Nanobody recognition of a ketosteroid isomerase-like protein

The target was a ketosteroid isomerase-like protein from Actinomycetes. Its site combined helices, strands and loops, with charged residues among nonpolar ones.

Target sequence: MTTSHDDPTQVVKALVAAFNGDDLAAIEGLYEPDSVLIPRAGMEPVSGPDRMAGFARLRELGLPMKAEVRHSYIVDGIALLVVDWSIQGTAPDGREMNLSGTGTDVFRRGADGTWRYLIDNPDGGA

Starting nanobody sequence: DVQLVESGGGLVNPGGSLRLSCAASGRTDGLNAMGWFRQAPGKEREFVVAISGDGPTYDAVSLEGRFTISRDNAKNTVYLQINSLRPEDTAVYYCASTLGMSGGNYNDPQNYVYWGQGTLVTVSS

Modelled complex:
Amino acid sequence: MTTSHDDPTQVVKALVAAFNGDDLAAIEGLYEPDSVLIPRAGMEPVSGPDRMAGFARLRELGLPMKAEVRHSYIVDGIALLVVDWSIQGTAPDGREMNLSGTGTDVFRRGADGTWRYLIDNPDGGA
Amino acid sequence: DVQLVESGGGLVNPGGSLRLSCAASGRTDGLNAMGWFRQAPGKEREFVVAISGDGPTYDAVSLEGRFTISRDNAKNTVYLQINSLRPEDTAVYYCASTLGMSGGNYNDPQNYVYWGQGTLVTVSS
Repeated sequence: MTTSHDDPTQVVKALVAAFNGDDLAAIEGLYEPDSVLIPRAGMEPVSGPDRMAGFARLRELGLPMKAEVRHSYIVDGIALLVVDWSIQGTAPDGREMNLSGTGTDVFRRGADGTWRYLIDNPDGGA
Repeated sequence: DVQLVESGGGLVNPGGSLRLSCAASGRTDGLNAMGWFRQAPGKEREFVVAISGDGPTYDAVSLEGRFTISRDNAKNTVYLQINSLRPEDTAVYYCASTLGMSGGNYNDPQNYVYWGQGTLVTVSS
């Protein structure tokens, strides 16, 4: 899947597609090398392998992710997106699960014109 | 891959106190909040109290501060102190935990990924 060159909204769509397709390598490619992820409000940022371990843990639930960009703000090569996301469904043991949040995510446009996550803040709208 | 085991339930007199424990084992490094829920016969599971991975606690306002959570990181254990017990506190108490990369409110049981088997607290009438 080609990452977006025009629109940081396409990066969010690519993340959802890669997560639902169990393609963790594709997820890693959506992030800047110097990027961070804030796992929950107030926690220390994580990066690299710790971020990817987090996605692997979520993928183990076996439930699909959905995301919808609520607002998009772009200034020069920096974008701030407000994203409503969820991982929801019925677990194998019959429990209804709805992991959800509103993220405030920052993207940077690279020299190649491709937008990538710089600050992934999935609980930023708490 | 994560196991939560509650203990400390039992029969208590009204006005008494009880401390429940929840020991976590397995892949605990990816967890964040630990919470207590309870379910009385014929009722839906309700939120009691939670402690976030960074320390702050959140409690149900309707319980008037009678329920206090604390954490012992060396033992991977959270505790629920229940004071001034009333017959309506009779319920199965469940320990639960969230993942570090999950959002949502700490009072929503659907945001908790791992759950214990529960421990029964009975307050005599």

The nanobody, numbered sequentially along its chain, engaged the site mainly through its CDR1 and CDR3 loops. Each variant was made from and compared with the current lead, initially the starting design. All structures and binding effects were computed, not measured.

According to the structural model, R27K in CDR1 with T98S and Y114K in CDR3 greatly decreased binding. R27 had formed a salt bridge with target E60, Y114 had hydrogen-bonded to target R57, and T98 had grazed target R40. No reliable pose emerged to show which change mattered.

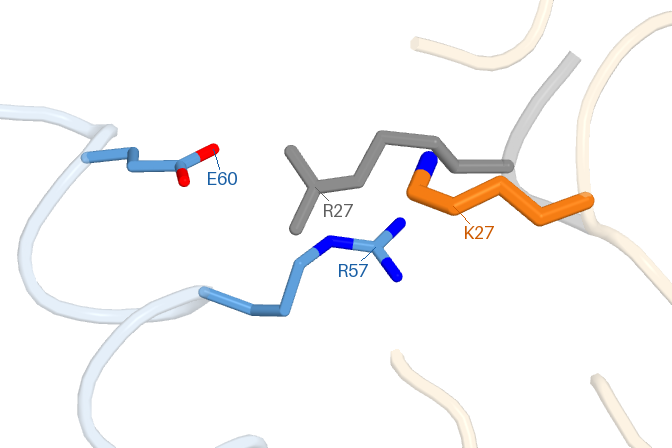
R27K laid onto the earlier pose near target R57 and E60, with the old side chain gray, the new one orange and target residues blue. Here and below, any dashes link polar atoms that lie close in one sampled model; a bond that most other predictions lack is treated as absent in the text.

The G30R, G104R and Y114V variant showed much poorer predicted binding and could not be placed confidently. The backbone of G104 in CDR3 had bonded to target R40 and S100, while G30 in CDR1 and Y114 lay by target R57. Repulsion between arginines may have contributed.

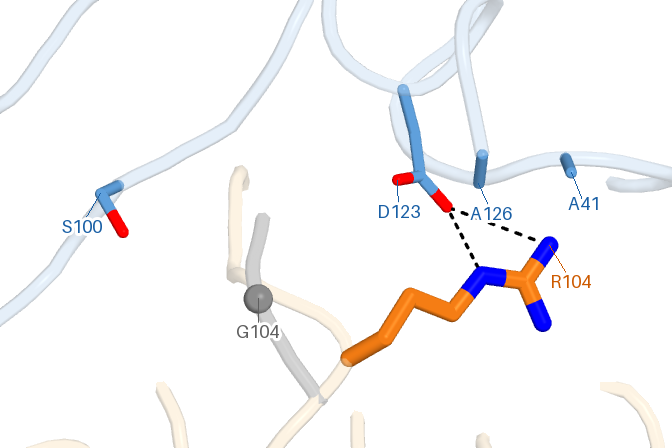
G104R with target A41, S100, D123 and A126.

The N32D variant, altered in CDR1, was predicted to be the stronger binder and became the current lead. Asparagine had merely rested against target R40, whereas aspartate added a salt bridge to it and contact with target M43. Charge pairing probably explained the gain, alongside a new backbone hydrogen bond between binder M101 and target P39.

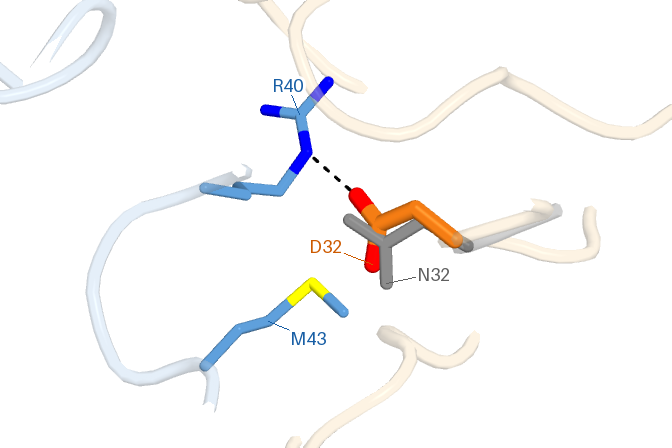
N32D with target R40 and M43.

In the model, Y112I in CDR3 decreased binding. Both side chains only brushed target R95 and M97, although binder Q110 lost its packing on that methionine. The tyrosine may have supported the loop's shape.

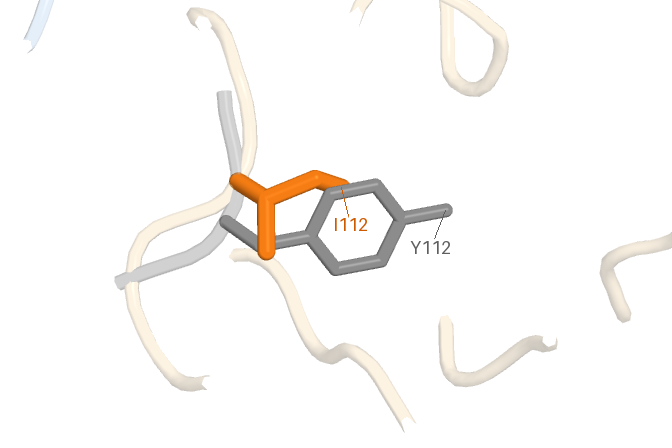
Y112I, with no target residue close enough to draw.

The variant with D54H in CDR2 and G103Y and Q110Y in CDR3 showed far poorer computed binding. D54 had been peripheral, but the G103 backbone had bonded to target R40, and Q110 had lain along target E96, M97 and N98. Without a dependable pose, the cause remained open.

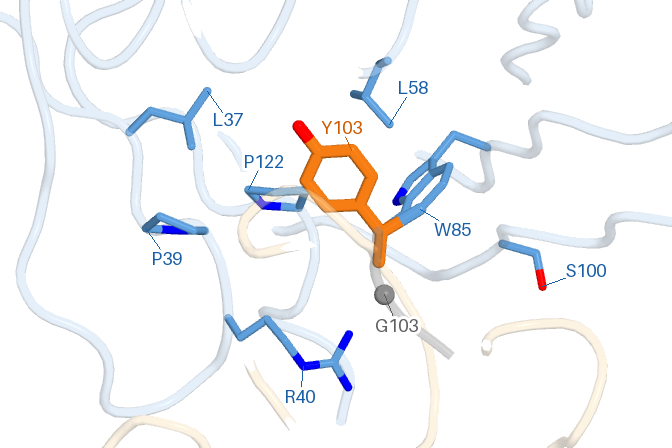
G103Y with target residues including P39, R40, W85 and S100.

The S102V variant, altered in CDR3, was predicted to be the weaker binder. Valine kept contact with target L99 and reached target L58, but backbone hydrogen bonds from binder positions 102 and 104 to target S100 disappeared, as did that from binder M101 to target P39. Here the extra nonpolar contact apparently did not repay those losses.

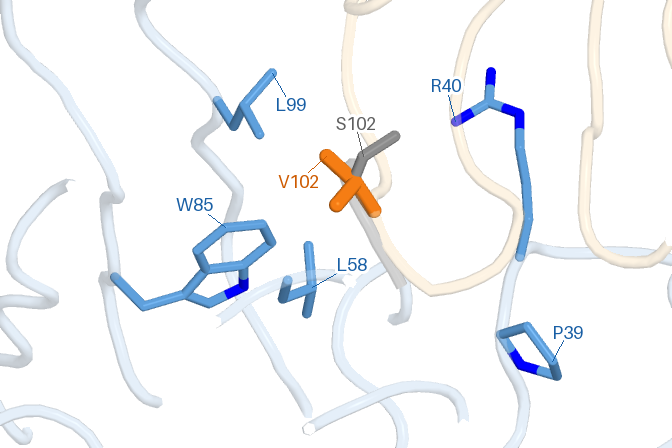
S102V with target residues including L58, W85 and L99.

According to the model, G30W in CDR1 with G100L and S102V in CDR3 greatly increased binding, and all three were carried forward. Where the glycines had offered almost nothing, W30 covered target P39, A53, G54 and R57, and L100 met target P39, R40 and M43. V102 packed against target W85 and L99, and binder D29 gained a salt bridge to target R57. Burial of nonpolar surface probably drove the gain, though no single change could be credited. A change unfavorable alone had thus entered the lead in combination.

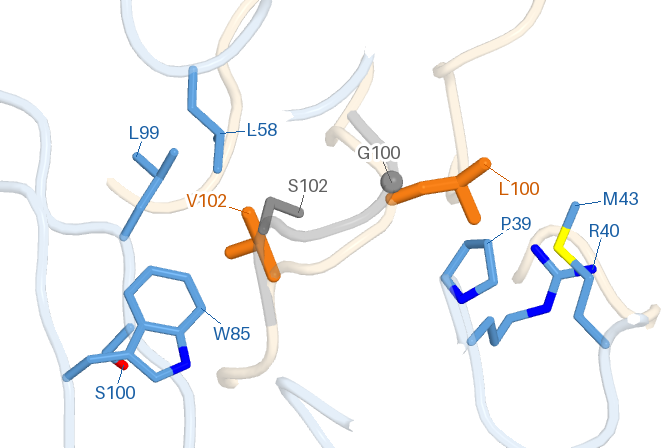
S102V and G100L with target residues including P39, R40, M43, W85 and L99.

The G103F variant showed much poorer predicted binding, with no trustworthy pose. The glycine backbone had by now paired with that of target S100, and a rigid aromatic ring may have been incompatible with that arrangement.

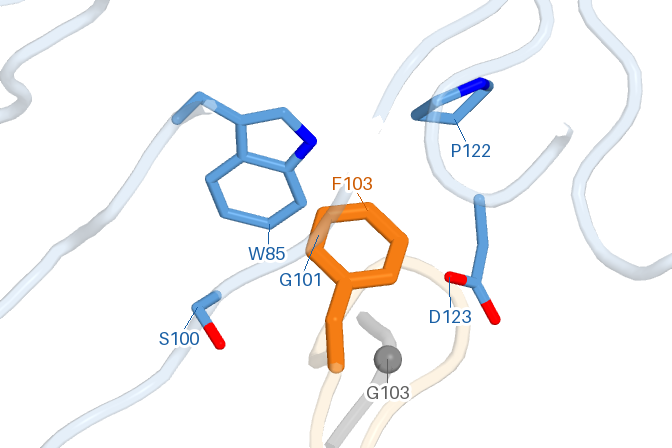
G103F laid onto the earlier pose near target W85, S100, G101, P122 and D123.

The L99V variant, altered in CDR3, was computed to be the weaker binder by far. Both side chains only skimmed target R57 and L58, so direct contacts explained little. The effect may have been indirect, since target R57 lost its salt bridge to binder D29 and gained a hydrogen bond to binder Y114.

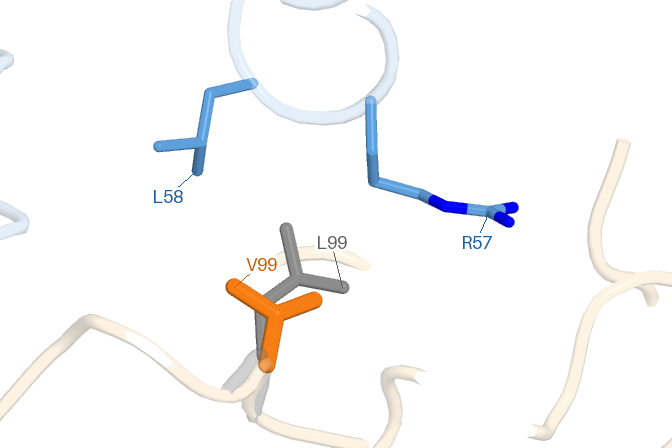
Binder L99V with target R57 and L58.

In the model, D32T, L100P and V113L sharply decreased binding and left the pose uncertain. They removed the charge paired with target R40, replaced the leucine lying on target P39 and M43, and enlarged a CDR3 valine that had touched target R95 and M97. Any of these could have contributed.

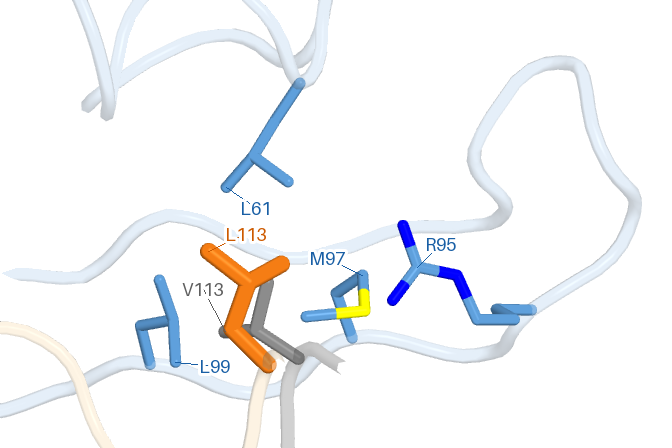
V113L with target L61, R95, M97 and L99.

The L99I, L100V and G103Y variant showed far poorer modelled binding and no settled pose. Side chains branching near the backbone may have fitted poorly beside target R57 and P39, and an aromatic ring again replaced the glycine paired with target S100.

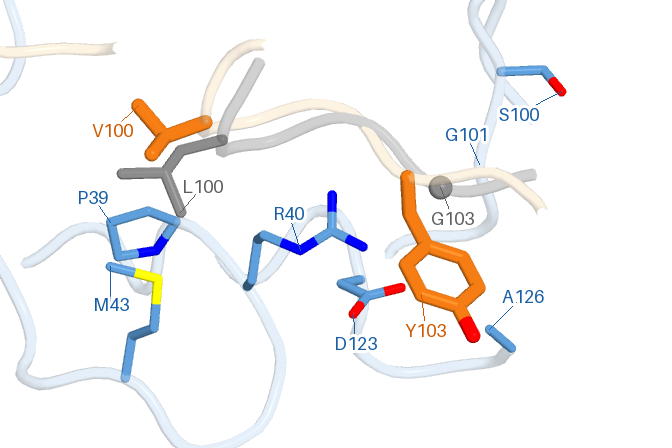
L100V and G103Y with target residues including P39, M43, S100 and D123.

The W30Y variant was predicted to be much the weaker binder. Tyrosine retained target A53 and R57 but lost target P39 and G54, and the salt bridge from binder D29 also vanished. The broader tryptophan ring seemed necessary to span this patch.

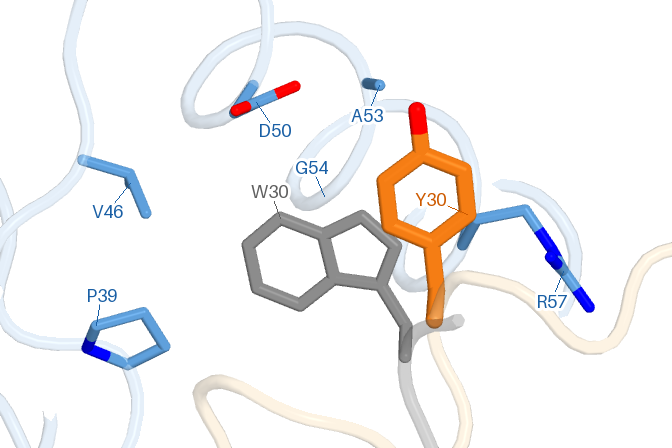
W30Y with target residues including P39, A53, G54 and R57.

According to the model, D32I, G53A and Y114W greatly decreased binding, leaving no credible pose. G53 in CDR2 and Y114 had made only glancing contact with target R40 and R57, respectively. Loss of the salt bridge from D32 to target R40 was a plausible cause, though it was not isolated.

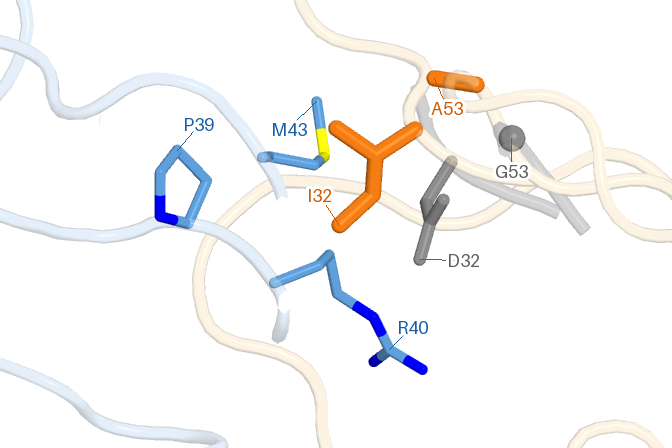
D32I and G53A with target P39, R40 and M43.

The D32N, G103R and Y114Q variant showed much poorer predicted binding and could not be positioned reliably. It removed the negative charge facing target R40 while adding a positive one beside target S100, perhaps an unfavorable balance near that target arginine.

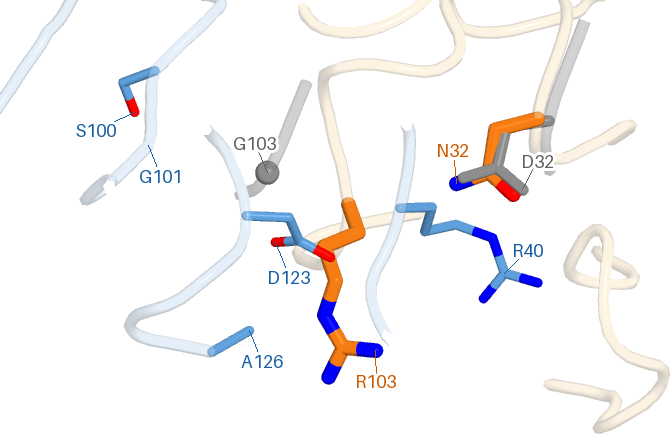
G103R and D32N with target residues including R40, S100 and D123.

The P56A, G103R and G104P variant was computed to be the stronger binder and became the current lead. R103 kept the backbone bond to target S100 and added packing on target G101, a hydrogen bond to target T102 and a salt bridge to target D123. P104, like the glycine it replaced, scarcely met the target but may have stiffened the loop. Position 56 in CDR2 made no steady contact before or after. Arginine appeared to suit position 103 in this setting, with D32 retained and proline next to it.

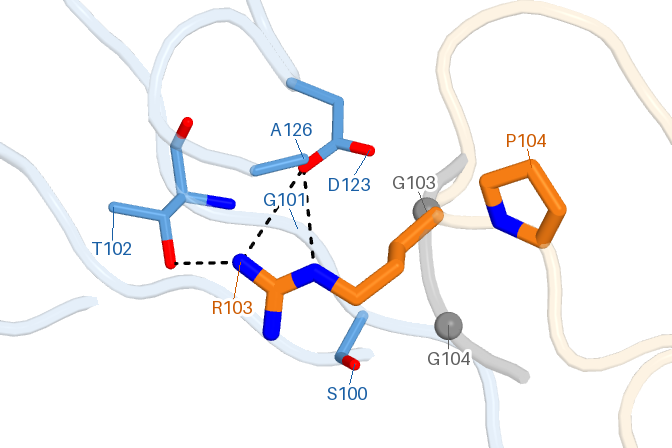
G103R and G104P with target S100, G101, T102, D123 and A126.

In the model, Q110K left binding essentially unaffected, and it was not kept. Lysine preserved the packing along target E96, M97 and N98 and the backbone bond to the last of these, suggesting that neither depended on the side chain's tip.

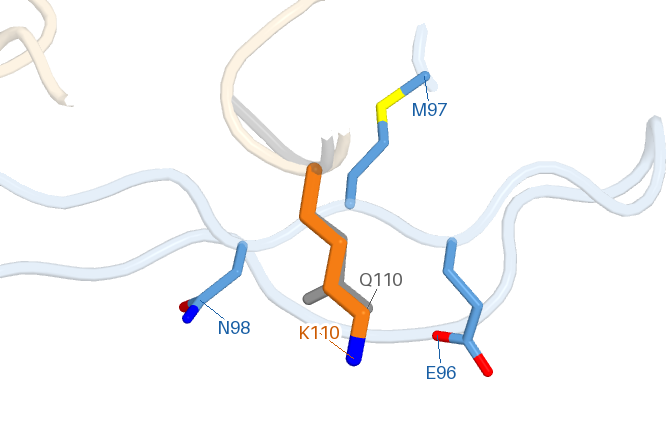
Q110K with target E96, M97 and N98.

The W30M, D32A and L100E variant showed far poorer computed binding, with its pose unresolved. It gave up the broad ring and the salt bridge to target R40, and put a charge where leucine had met nonpolar target P39 and M43. Each was a plausible cost.

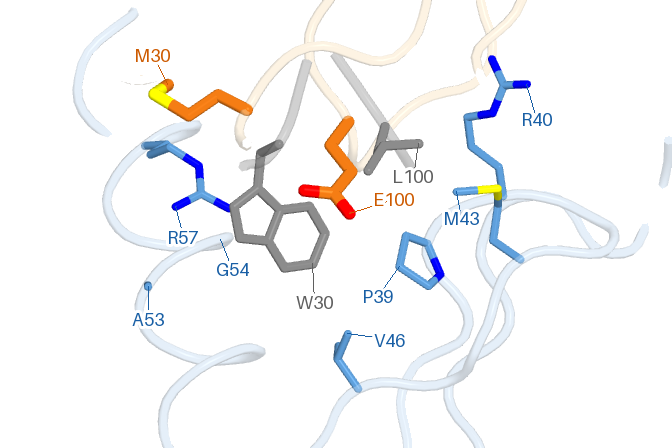
W30M and L100E with target residues including P39, R40, M43 and R57.

The W30F, L100A and N111Q variant was predicted to be the weaker binder by a wide margin. Phenylalanine held target P39 and G54 and reached target D50, but lost target L37, V46, A53 and R57. A100 kept leucine's partners with less surface, and binder R103 lost its salt bridge. Q111 in CDR3 turned a faint contact into a hydrogen bond to the backbone of target N98, apparently too little to compensate.

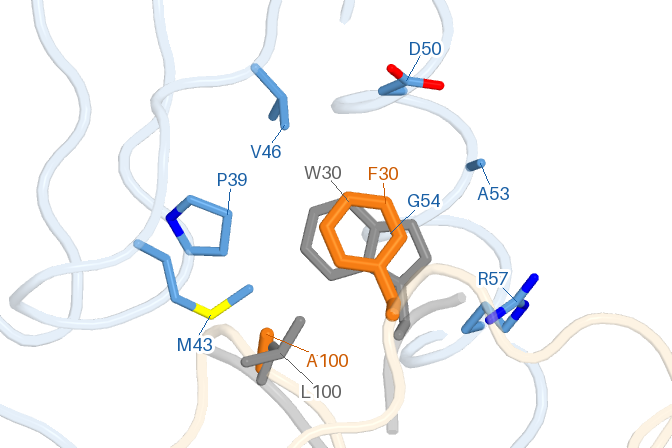
W30F and L100A with target residues including P39, M43, D50 and G54.

The best design overall carried G30W, N32D, P56A, G100L, S102V, G103R and G104P. It was predicted to bind far better than the start, with a confidently modelled interface.

Final sequence: DVQLVESGGGLVNPGGSLRLSCAASGRTDWLDAMGWFRQAPGKEREFVVAISGDGATYDAVSLEGRFTISRDNAKNTVYLQINSLRPEDTAVYYCASTLLMVRPNYNDPQNYVYWGQGTLVTVSS

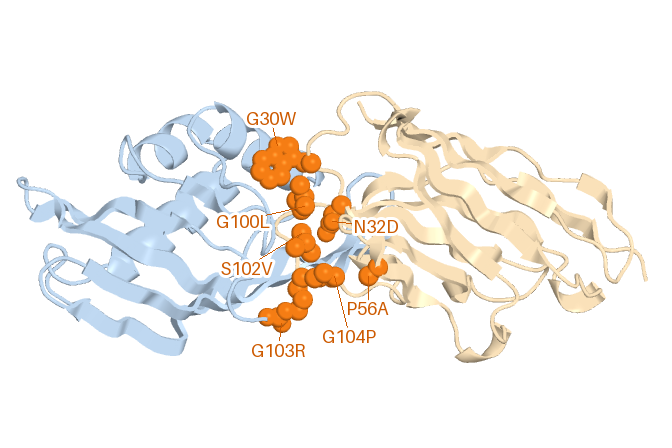
The final complex, with the target pale blue, the binder pale orange and side chains differing from the start as orange spheres.

The predictions favored a nonpolar center, with binder W30 spanning target P39 and the helix from A53 to R57, binder L100 on target P39 and M43, and binder M101 against target L37, L58 and P122. Around it they favored complementary charges: binder D32 for target R40, binder D29 for target R57, and binder R103, accompanied by P104, for target D123. Backbone hydrogen bonds tied binder positions 101, 103 and 110 to target P39, S100 and N98, with either glutamine or lysine serving at 110. The predictions disfavored a smaller ring at binder position 30, an aromatic residue at 103 and every combination that removed D32. They also favored keeping binder L99 and Y112, whose replacement was costly despite their light contact with the target.